The target is deoxyribose-phosphate aldolase from Eubacteriales.

Target sequence: MDMKKSFVISRTDHTVLKQTASRADVEQATLIAARFKAASVCVPPCYVEDAVRAADGQIRVCGVAGFPNGYVSTDAKIFEIAGMLEDGAEEIDVVLNIGALKAGETEYVKTELEALRALTEGYILKVIAETCFLTREEKLLALKLIGDCGADFIKTSTGFGGGGATEEDVSLFKRHLPDGLKIKASGGIKTFEQAAKFLLLGCDRIGASGLLGNDFIEEEIKI

Starting minibinder sequence: MSRAARQFFPDGEETEDGRERMIAFILDMIERLREVAKIEGDSEEDAEEKHAYYVSIYLERYVL

Folding the sequences together gives this model.
Amino acid sequence: MDMKKSFVISRTDHTVLKQTASRADVEQATLIAARFKAASVCVPPCYVEDAVRAADGQIRVCGVAGFPNGYVSTDAKIFEIAGMLEDGAEEIDVVLNIGALKAGETEYVKTELEALRALTEGYILKVIAETCFLTREEKLLALKLIGDCGADFIKTSTGFGGGGATEEDVSLFKRHLPDGLKIKASGGIKTFEQAAKFLLLGCDRIGASGLLGNDFIEEEIKI
Amino acid sequence: MSRAARQFFPDGEETEDGRERMIAFILDMIERLREVAKIEGDSEEDAEEKHAYYVSIYLERYVL
Repeated sequence: MDMKKSFVISRTDHTVLKQTASRADVEQATLIAARFKAASVCVPPCYVEDAVRAADGQIRVCGVAGFPNGYVSTDAKIFEIAGMLEDGAEEIDVVLNIGALKAGETEYVKTELEALRALTEGYILKVIAETCFLTREEKLLALKLIGDCGADFIKTSTGFGGGGATEEDVSLFKRHLPDGLKIKASGGIKTFEQAAKFLLLGCDRIGASGLLGNDFIEEEIKI
Repeated sequence: MSRAARQFFPDGEETEDGRERMIAFILDMIERLREVAKIEGDSEEDAEEKHAYYVSIYLERYVL
């Protein structure tokens, strides 16, 4: 079955997160995401207000928290997220504490995620696992903790960890996915063909920066 | 007008409707921060202290 580019775009969080991103870059990305009817625009915390203003109600704004390293204190994540919600973000992508997960500090990770879910109740919460640093068992533990806190998505990658979304990781998550939890594949997704494959594997969102341009031609993606 | 308050007054005019939306948002956030504090606190007393702390820092966004 073929998949339309417009469908892939409708499941894409159009992303502008490079460390050099300016206010103007975020505003432009927001207008592009709205024009092509992306799922959201995904932006740095300090530019959520600018993105919301530029969106003018035409596109959802997603902000990132504790991004990309995840080892920001729980209090710092709380204040960053509260500020983004006030600024008009409707979705939050937060990086879990990768080091705490790998060290077996499961109560710390669990408690942090529960607190962040309580803070974001009624908003979309996506938790970034950063799978490129995780073993298979650690991926399953992250999946369990993220599902247990009632997050909306497990997100594979920041794009900064040296590895991105893989078919193996998405398939692993899909086989073990708790009811109500969805998958966002991100990191290294550069073509519509790649994005379409992740959607067919069972992702509900794609994180990508390079799929949208000013000149877009509707066509079928052969899978 | 503080930066935070501007979210509720898109035309720059302090309308009654905008003020009501702002107050409703602030009260909702205070309750969210109470639930967060209950989760983070080691005791009921510690949770009350954390809540007061979170609220005090959050409300600074509305100070001129």

All structures and changes in binding described here are computed, not measured.

## Mutant 1: D42S/I57V

In the starting binder, loop residue D42 has no stable target contact, while I57 in helix 3 rests against target F79. With D42S/I57V in place, the binder is predicted to outbind the starting design, and it becomes the working design. V57 still meets F79, and S42 stays off the target. Helix 1 contacts change, with binder A4 and R6 now reaching target E86 and E49, respectively, and R3 losing its salt bridge to E49. Contacts at the substituted positions do not explain the gain.

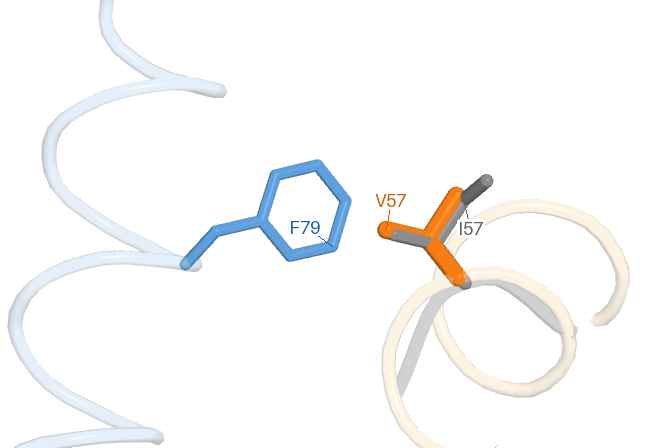
I57V beside target F79, with the old side chain gray, the new one orange and the target residue blue. Throughout, dashed lines are the polar contacts of just the one model drawn; the text goes by what most predictions agree on, which may be fewer bonds.

## Mutant 2: Q7T/F25V

Binder Q7 in helix 1 hydrogen-bonds to the backbone of target E86, and F25 in helix 2 covers target L85 and E86. With Q7T/F25V, the modelled binder holds the target less firmly, so the working design stands. T7 only grazes target E86 and D87, and V25 scarcely reaches E86. Both side chains are probably too short for this patch.

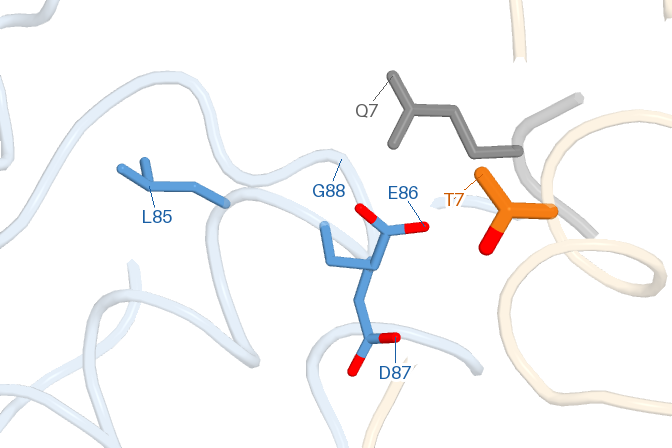
Q7T beside target L85, E86, D87 and G88.

## Mutant 3: Q7R/R61L

Binder Q7 bonds to the target E86 backbone, whereas R61 in helix 3 has no persistent contact in the working design. For predicted binding, Q7R/R61L is beneficial, and both substitutions enter the working design. R7 hydrogen-bonds to the backbone of target L85 and E86 and lies against D87 and G88, while L61 remains unengaged. Arginine's reach and multiple donors plausibly suit the carbonyls exposed where this target helix ends, although its effect is not isolated.

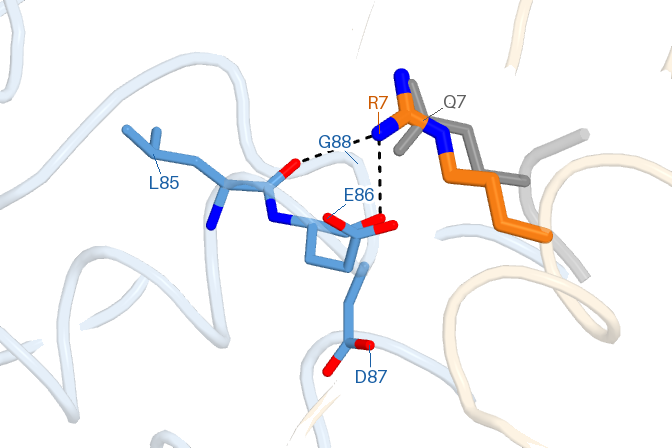
Q7R with target L85, E86, D87 and G88.

## Mutant 4: E35Q/Y62F

Binder E35 in helix 2 brushes target A118, and Y62 in helix 3 hydrogen-bonds to the target F79 backbone while contacting G83 and E86. With E35Q/Y62F in place, the binder is predicted to match the working design, which is retained. Q35 remains peripheral, and F62 sits against target A82, G83 and E86. The tyrosine hydrogen bond seems dispensable, or its loss is offset.

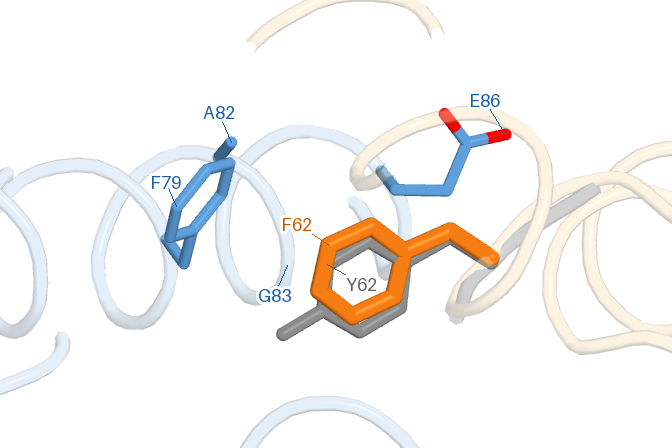
Y62F among target F79, A82, G83 and E86.

## Mutant 5: R6D/V57T

Binder R6 in helix 1 forms a salt bridge with target E49 near the positively charged R53, and V57 contacts target F79. With R6D/V57T, the binder is expected to hold the target less firmly, and the pair is dropped. D6 pairs with target R53 but faces the like charge of E49. T57 stays on F79, and binder R7 loses its bond to target L85. Charge repulsion, a polar hydroxyl against an aromatic ring, or both may be responsible.

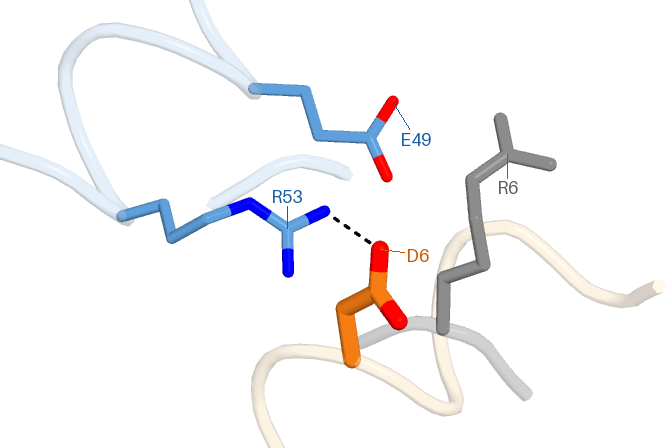
R6D near target E49 and R53.

## Mutant 6: V36I/Y53N

Binder V36 in helix 2 nestles against target I78, A115 and L119, and Y53 in helix 3 leans on target F79. In the prediction, V36I/Y53N is strongly detrimental to binding and is not kept. I36 retains the same partners, but N53 leaves F79, and binder I39 and E40 lose target A115. The extra bulk at position 36 may lift helix 2, perhaps compounding the lost aromatic contact.

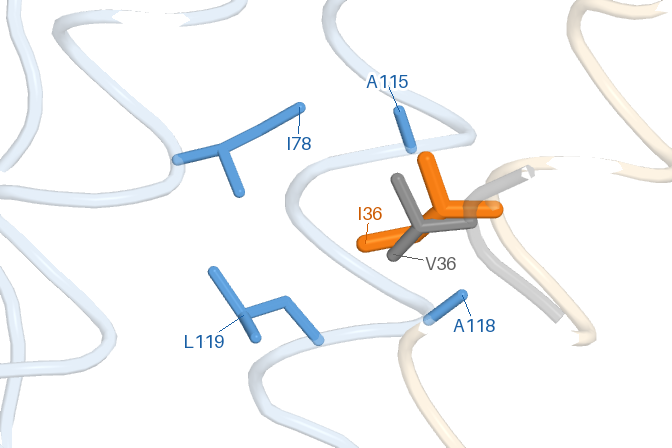
V36I against target I78, A115, A118 and L119.

## Mutant 7: R3E/V36D

Binder R3 in helix 1 makes a salt bridge with target D87, while V36 occupies the target's I78/A115/L119 patch. With R3E/V36D in place, the binder is predicted to fall far short of the working design, which stays. The mutant cannot be placed reliably on the target, so its contacts are unknown. Burying a carboxylate among nonpolar residues is probably costly, and E3 could repel target D87.

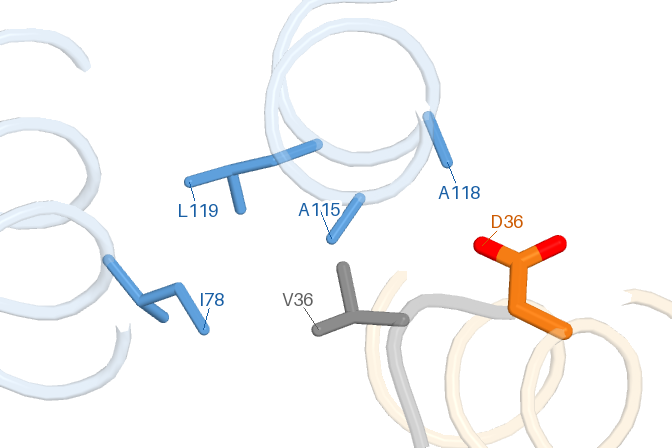
V36D, overlaid on the earlier design's pose, with target I78, A115, A118 and L119.

## Mutant 8: A4E/V57F

Binder A4 in helix 1 lightly contacts target E86, and V57 abuts target F79. With A4E/V57F, the modelled binder holds the target far less firmly, and neither substitution is retained. E4 presses a negative charge against target E86, F57 still meets F79, and binder R7 loses target G88. Repulsion is a likely cause, though the larger ring at position 57 may also fit poorly.

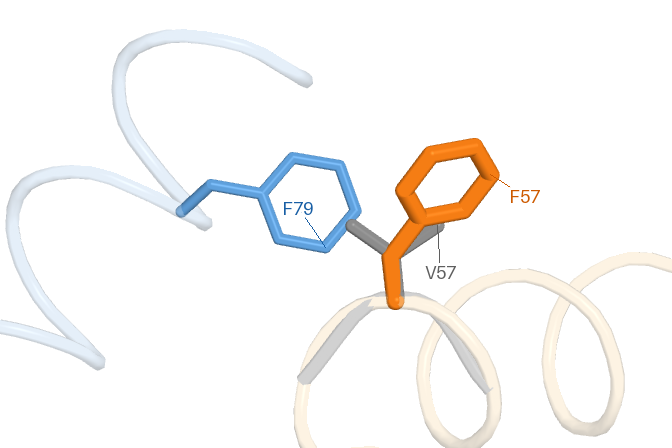
V57F next to target F79.

## Mutant 9: R3G/E40D

Binder R3 pairs with target D87, and E40 in helix 2 contacts target A115 near the acidic D75. As far as computed binding goes, R3G/E40D is highly detrimental and is discarded. G3 merely skims target E49, while D40 loses A115 yet remains near D75. Binder R7 also loses its bond to target L85. Glycine removes the salt bridge and may loosen helix 1, while aspartate seems to keep glutamate's repulsion without its packing.

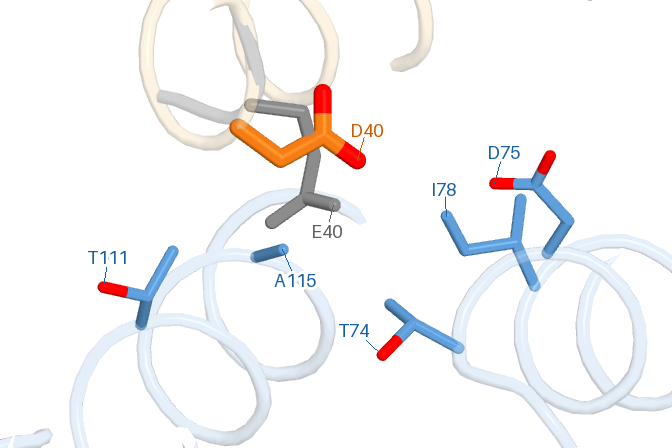
E40D with target T74, D75, I78, T111 and A115.

## Mutant 10: R6E/M29A

Binder R6 bridges to target E49, and M29 in helix 2 lies across target A82 and L85. With R6E/M29A in place, the binder is predicted to underperform the working design by a wide margin, so the pair is set aside. E6 sits near the like-charged E49, and A29 makes no lasting contact. Binder R32 also loses its interactions with target E121 and Y123. Repulsion and a gap in the hydrophobic packing could both contribute.

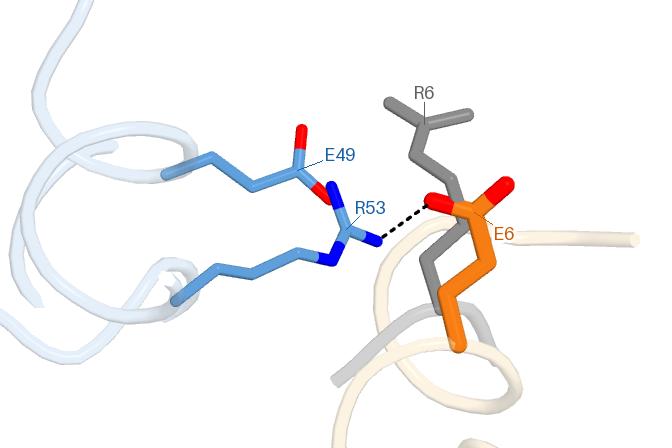
R6E near target E49 and R53.

## Mutant 11: Y53H/Y62N

Binder Y53 rests on target F79, while Y62 bonds to that residue's backbone and contacts target G83 and E86. With Y53H/Y62N, the binder is expected to hold the target about as firmly, and the working design is unchanged. H53 disengages and N62 keeps only E86, but binder R3 gains packing against target G83 and D87. Either these tyrosines contribute little or the new contacts compensate.

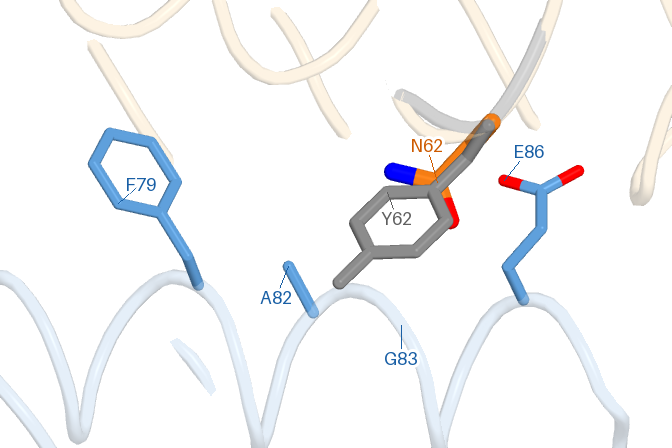
Y62N among target F79, A82, G83 and E86.

## Mutant 12: R32Y/I39L

In helix 2, binder R32 hydrogen-bonds to the backbone of target L119 and E121 and lies against L119 and Y123, while I39 contacts target E114 and A115. For predicted binding, R32Y/I39L is severely detrimental and is not adopted. No dependable bound arrangement emerges. A rigid tyrosine probably cannot reproduce arginine's backbone bonds, although the altered branching at position 39 may matter too.

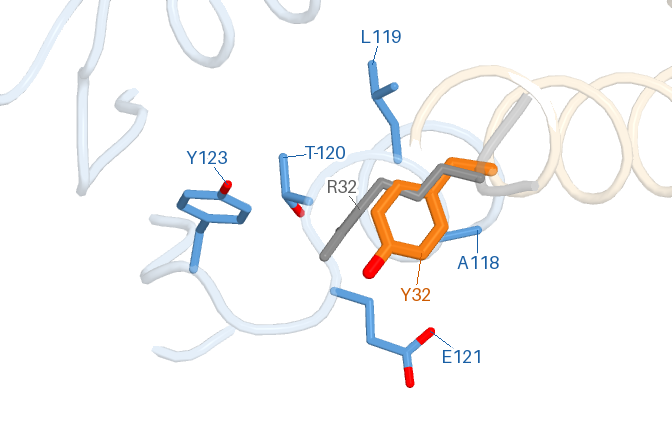
R32Y beside target L119, E121 and Y123.

## Mutant 13: R3K/R32M

Binder R3 pairs with target D87, and R32 engages the target backbone at L119 and E121. With R3K/R32M in place, the binder is predicted to bind far more weakly than the working design, which is kept. Its placement is again uncertain. Lysine preserves the charge at position 3, whereas methionine has no side-chain donors, making position 32 the likelier source of the loss.

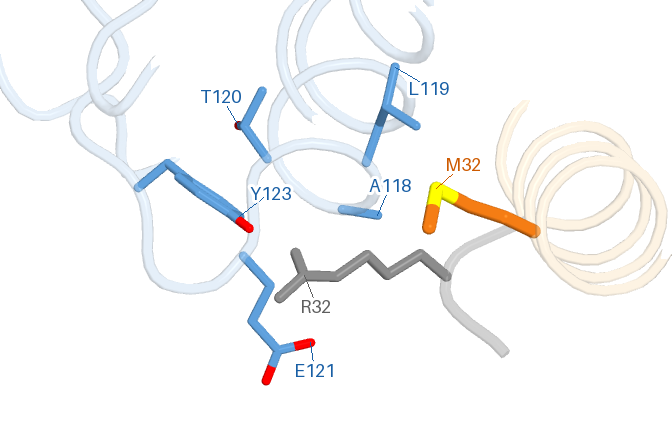
R32M beside target L119, E121 and Y123.

## Mutant 14: R32K/Y58I

Binder R32 bonds to the backbone of target L119 and E121, and Y58 in helix 3 hydrogen-bonds to target E86. With R32K/Y58I, the modelled binder holds the target much less firmly, and the pair is dropped. K32 keeps the bond to E121 but not to L119, and I58 trades target E86 for packing against F79 and A82. Binder F25 also loses target L85, and Y62 its bond to F79. The depleted hydrogen bonding probably outweighs the new packing.

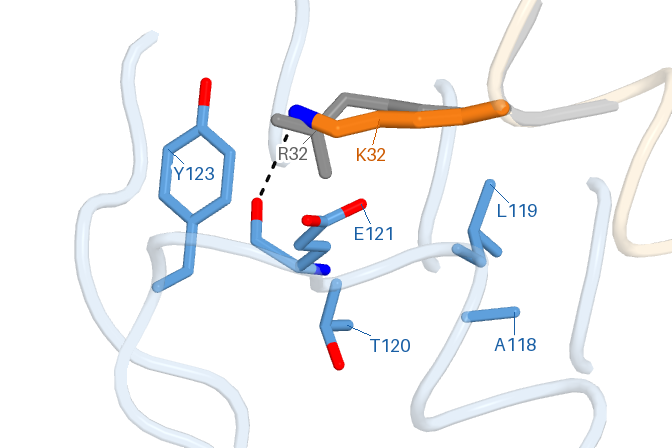
R32K beside target L119, E121 and Y123.

## Mutant 15: R7Q/V57I

Binder R7 bonds to the backbone of target L85 and E86, and V57 touches target F79. As far as computed binding goes, restoring both starting residues with R7Q/V57I is detrimental, so the working design stands. Q7 makes only glancing contact with target V52, E86, D87 and G88, while I57 still meets F79. This supports a role for arginine's backbone bonds without excluding a preference for valine at position 57.

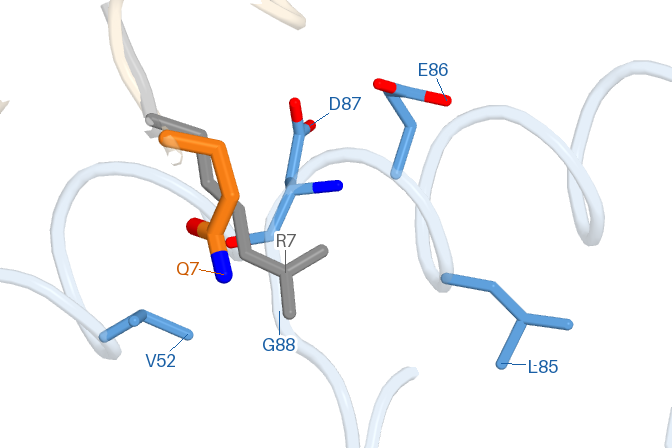
R7Q with target V52, L85, E86, D87 and G88.

## Mutant 16: M29E/R32K

Binder M29 covers target A82 and L85, and R32 bonds to the backbone of target L119 and E121. With M29E/R32K in place, the binder is predicted to greatly underperform the working design and is not carried forward. Its position on the target is unresolved. Glutamate likely suits the nonpolar patch poorly, and lysine may replace only part of arginine's hydrogen bonding.

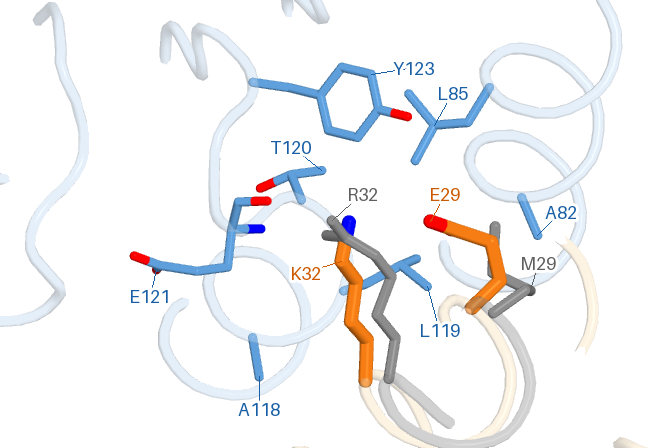
M29E/R32K, overlaid on the earlier design's pose, with target A82, L85, L119, E121 and Y123.

## Final design and target preferences

The best design overall is mutant 3, carrying Q7R/D42S/I57V/R61L, and it is predicted to bind far better than the starting design.

Final sequence: MSRAARRFFPDGEETEDGRERMIAFILDMIERLREVAKIEGSSEEDAEEKHAYYVSVYLELYVL

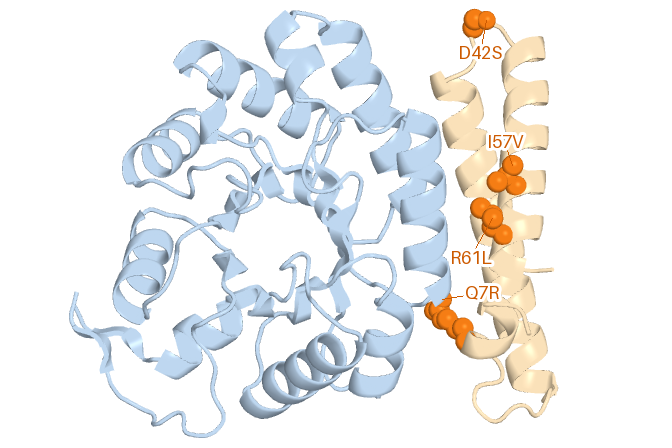
The final complex, with the target pale blue, the binder pale orange and side chains that differ from the start as orange spheres.

Because substitutions come in pairs, preferences at single positions are inferences. The predictions favor arginine at binder positions 7 and 32, where it donates hydrogen bonds to the backbone at the ends of target helices, around L85/E86 and L119/E121. Every mutant lacking R32 fares far worse, even with lysine. Binder R3 and R6 complement target D87 and E49.

Between these anchors, the predictions favor closely fitted nonpolar side chains: binder F25 and M29 over target L85 and its neighbors, V36 on target I78, A115 and L119, I39 on target A115, and a compact V57 on target F79. Binder Y58 and the untested Y54 add hydrogen bonds to target E86 and D75, respectively. Binder positions 35 and 62 appear more tolerant, and position 53 accepts histidine alongside Y62N.

The predictions disfavor acidic residues at binder positions 3, 4 and 6, negative charge at the hydrophobic positions 29 and 36, shortened side chains at 25, 29 and 40, and added bulk at 36 and 57.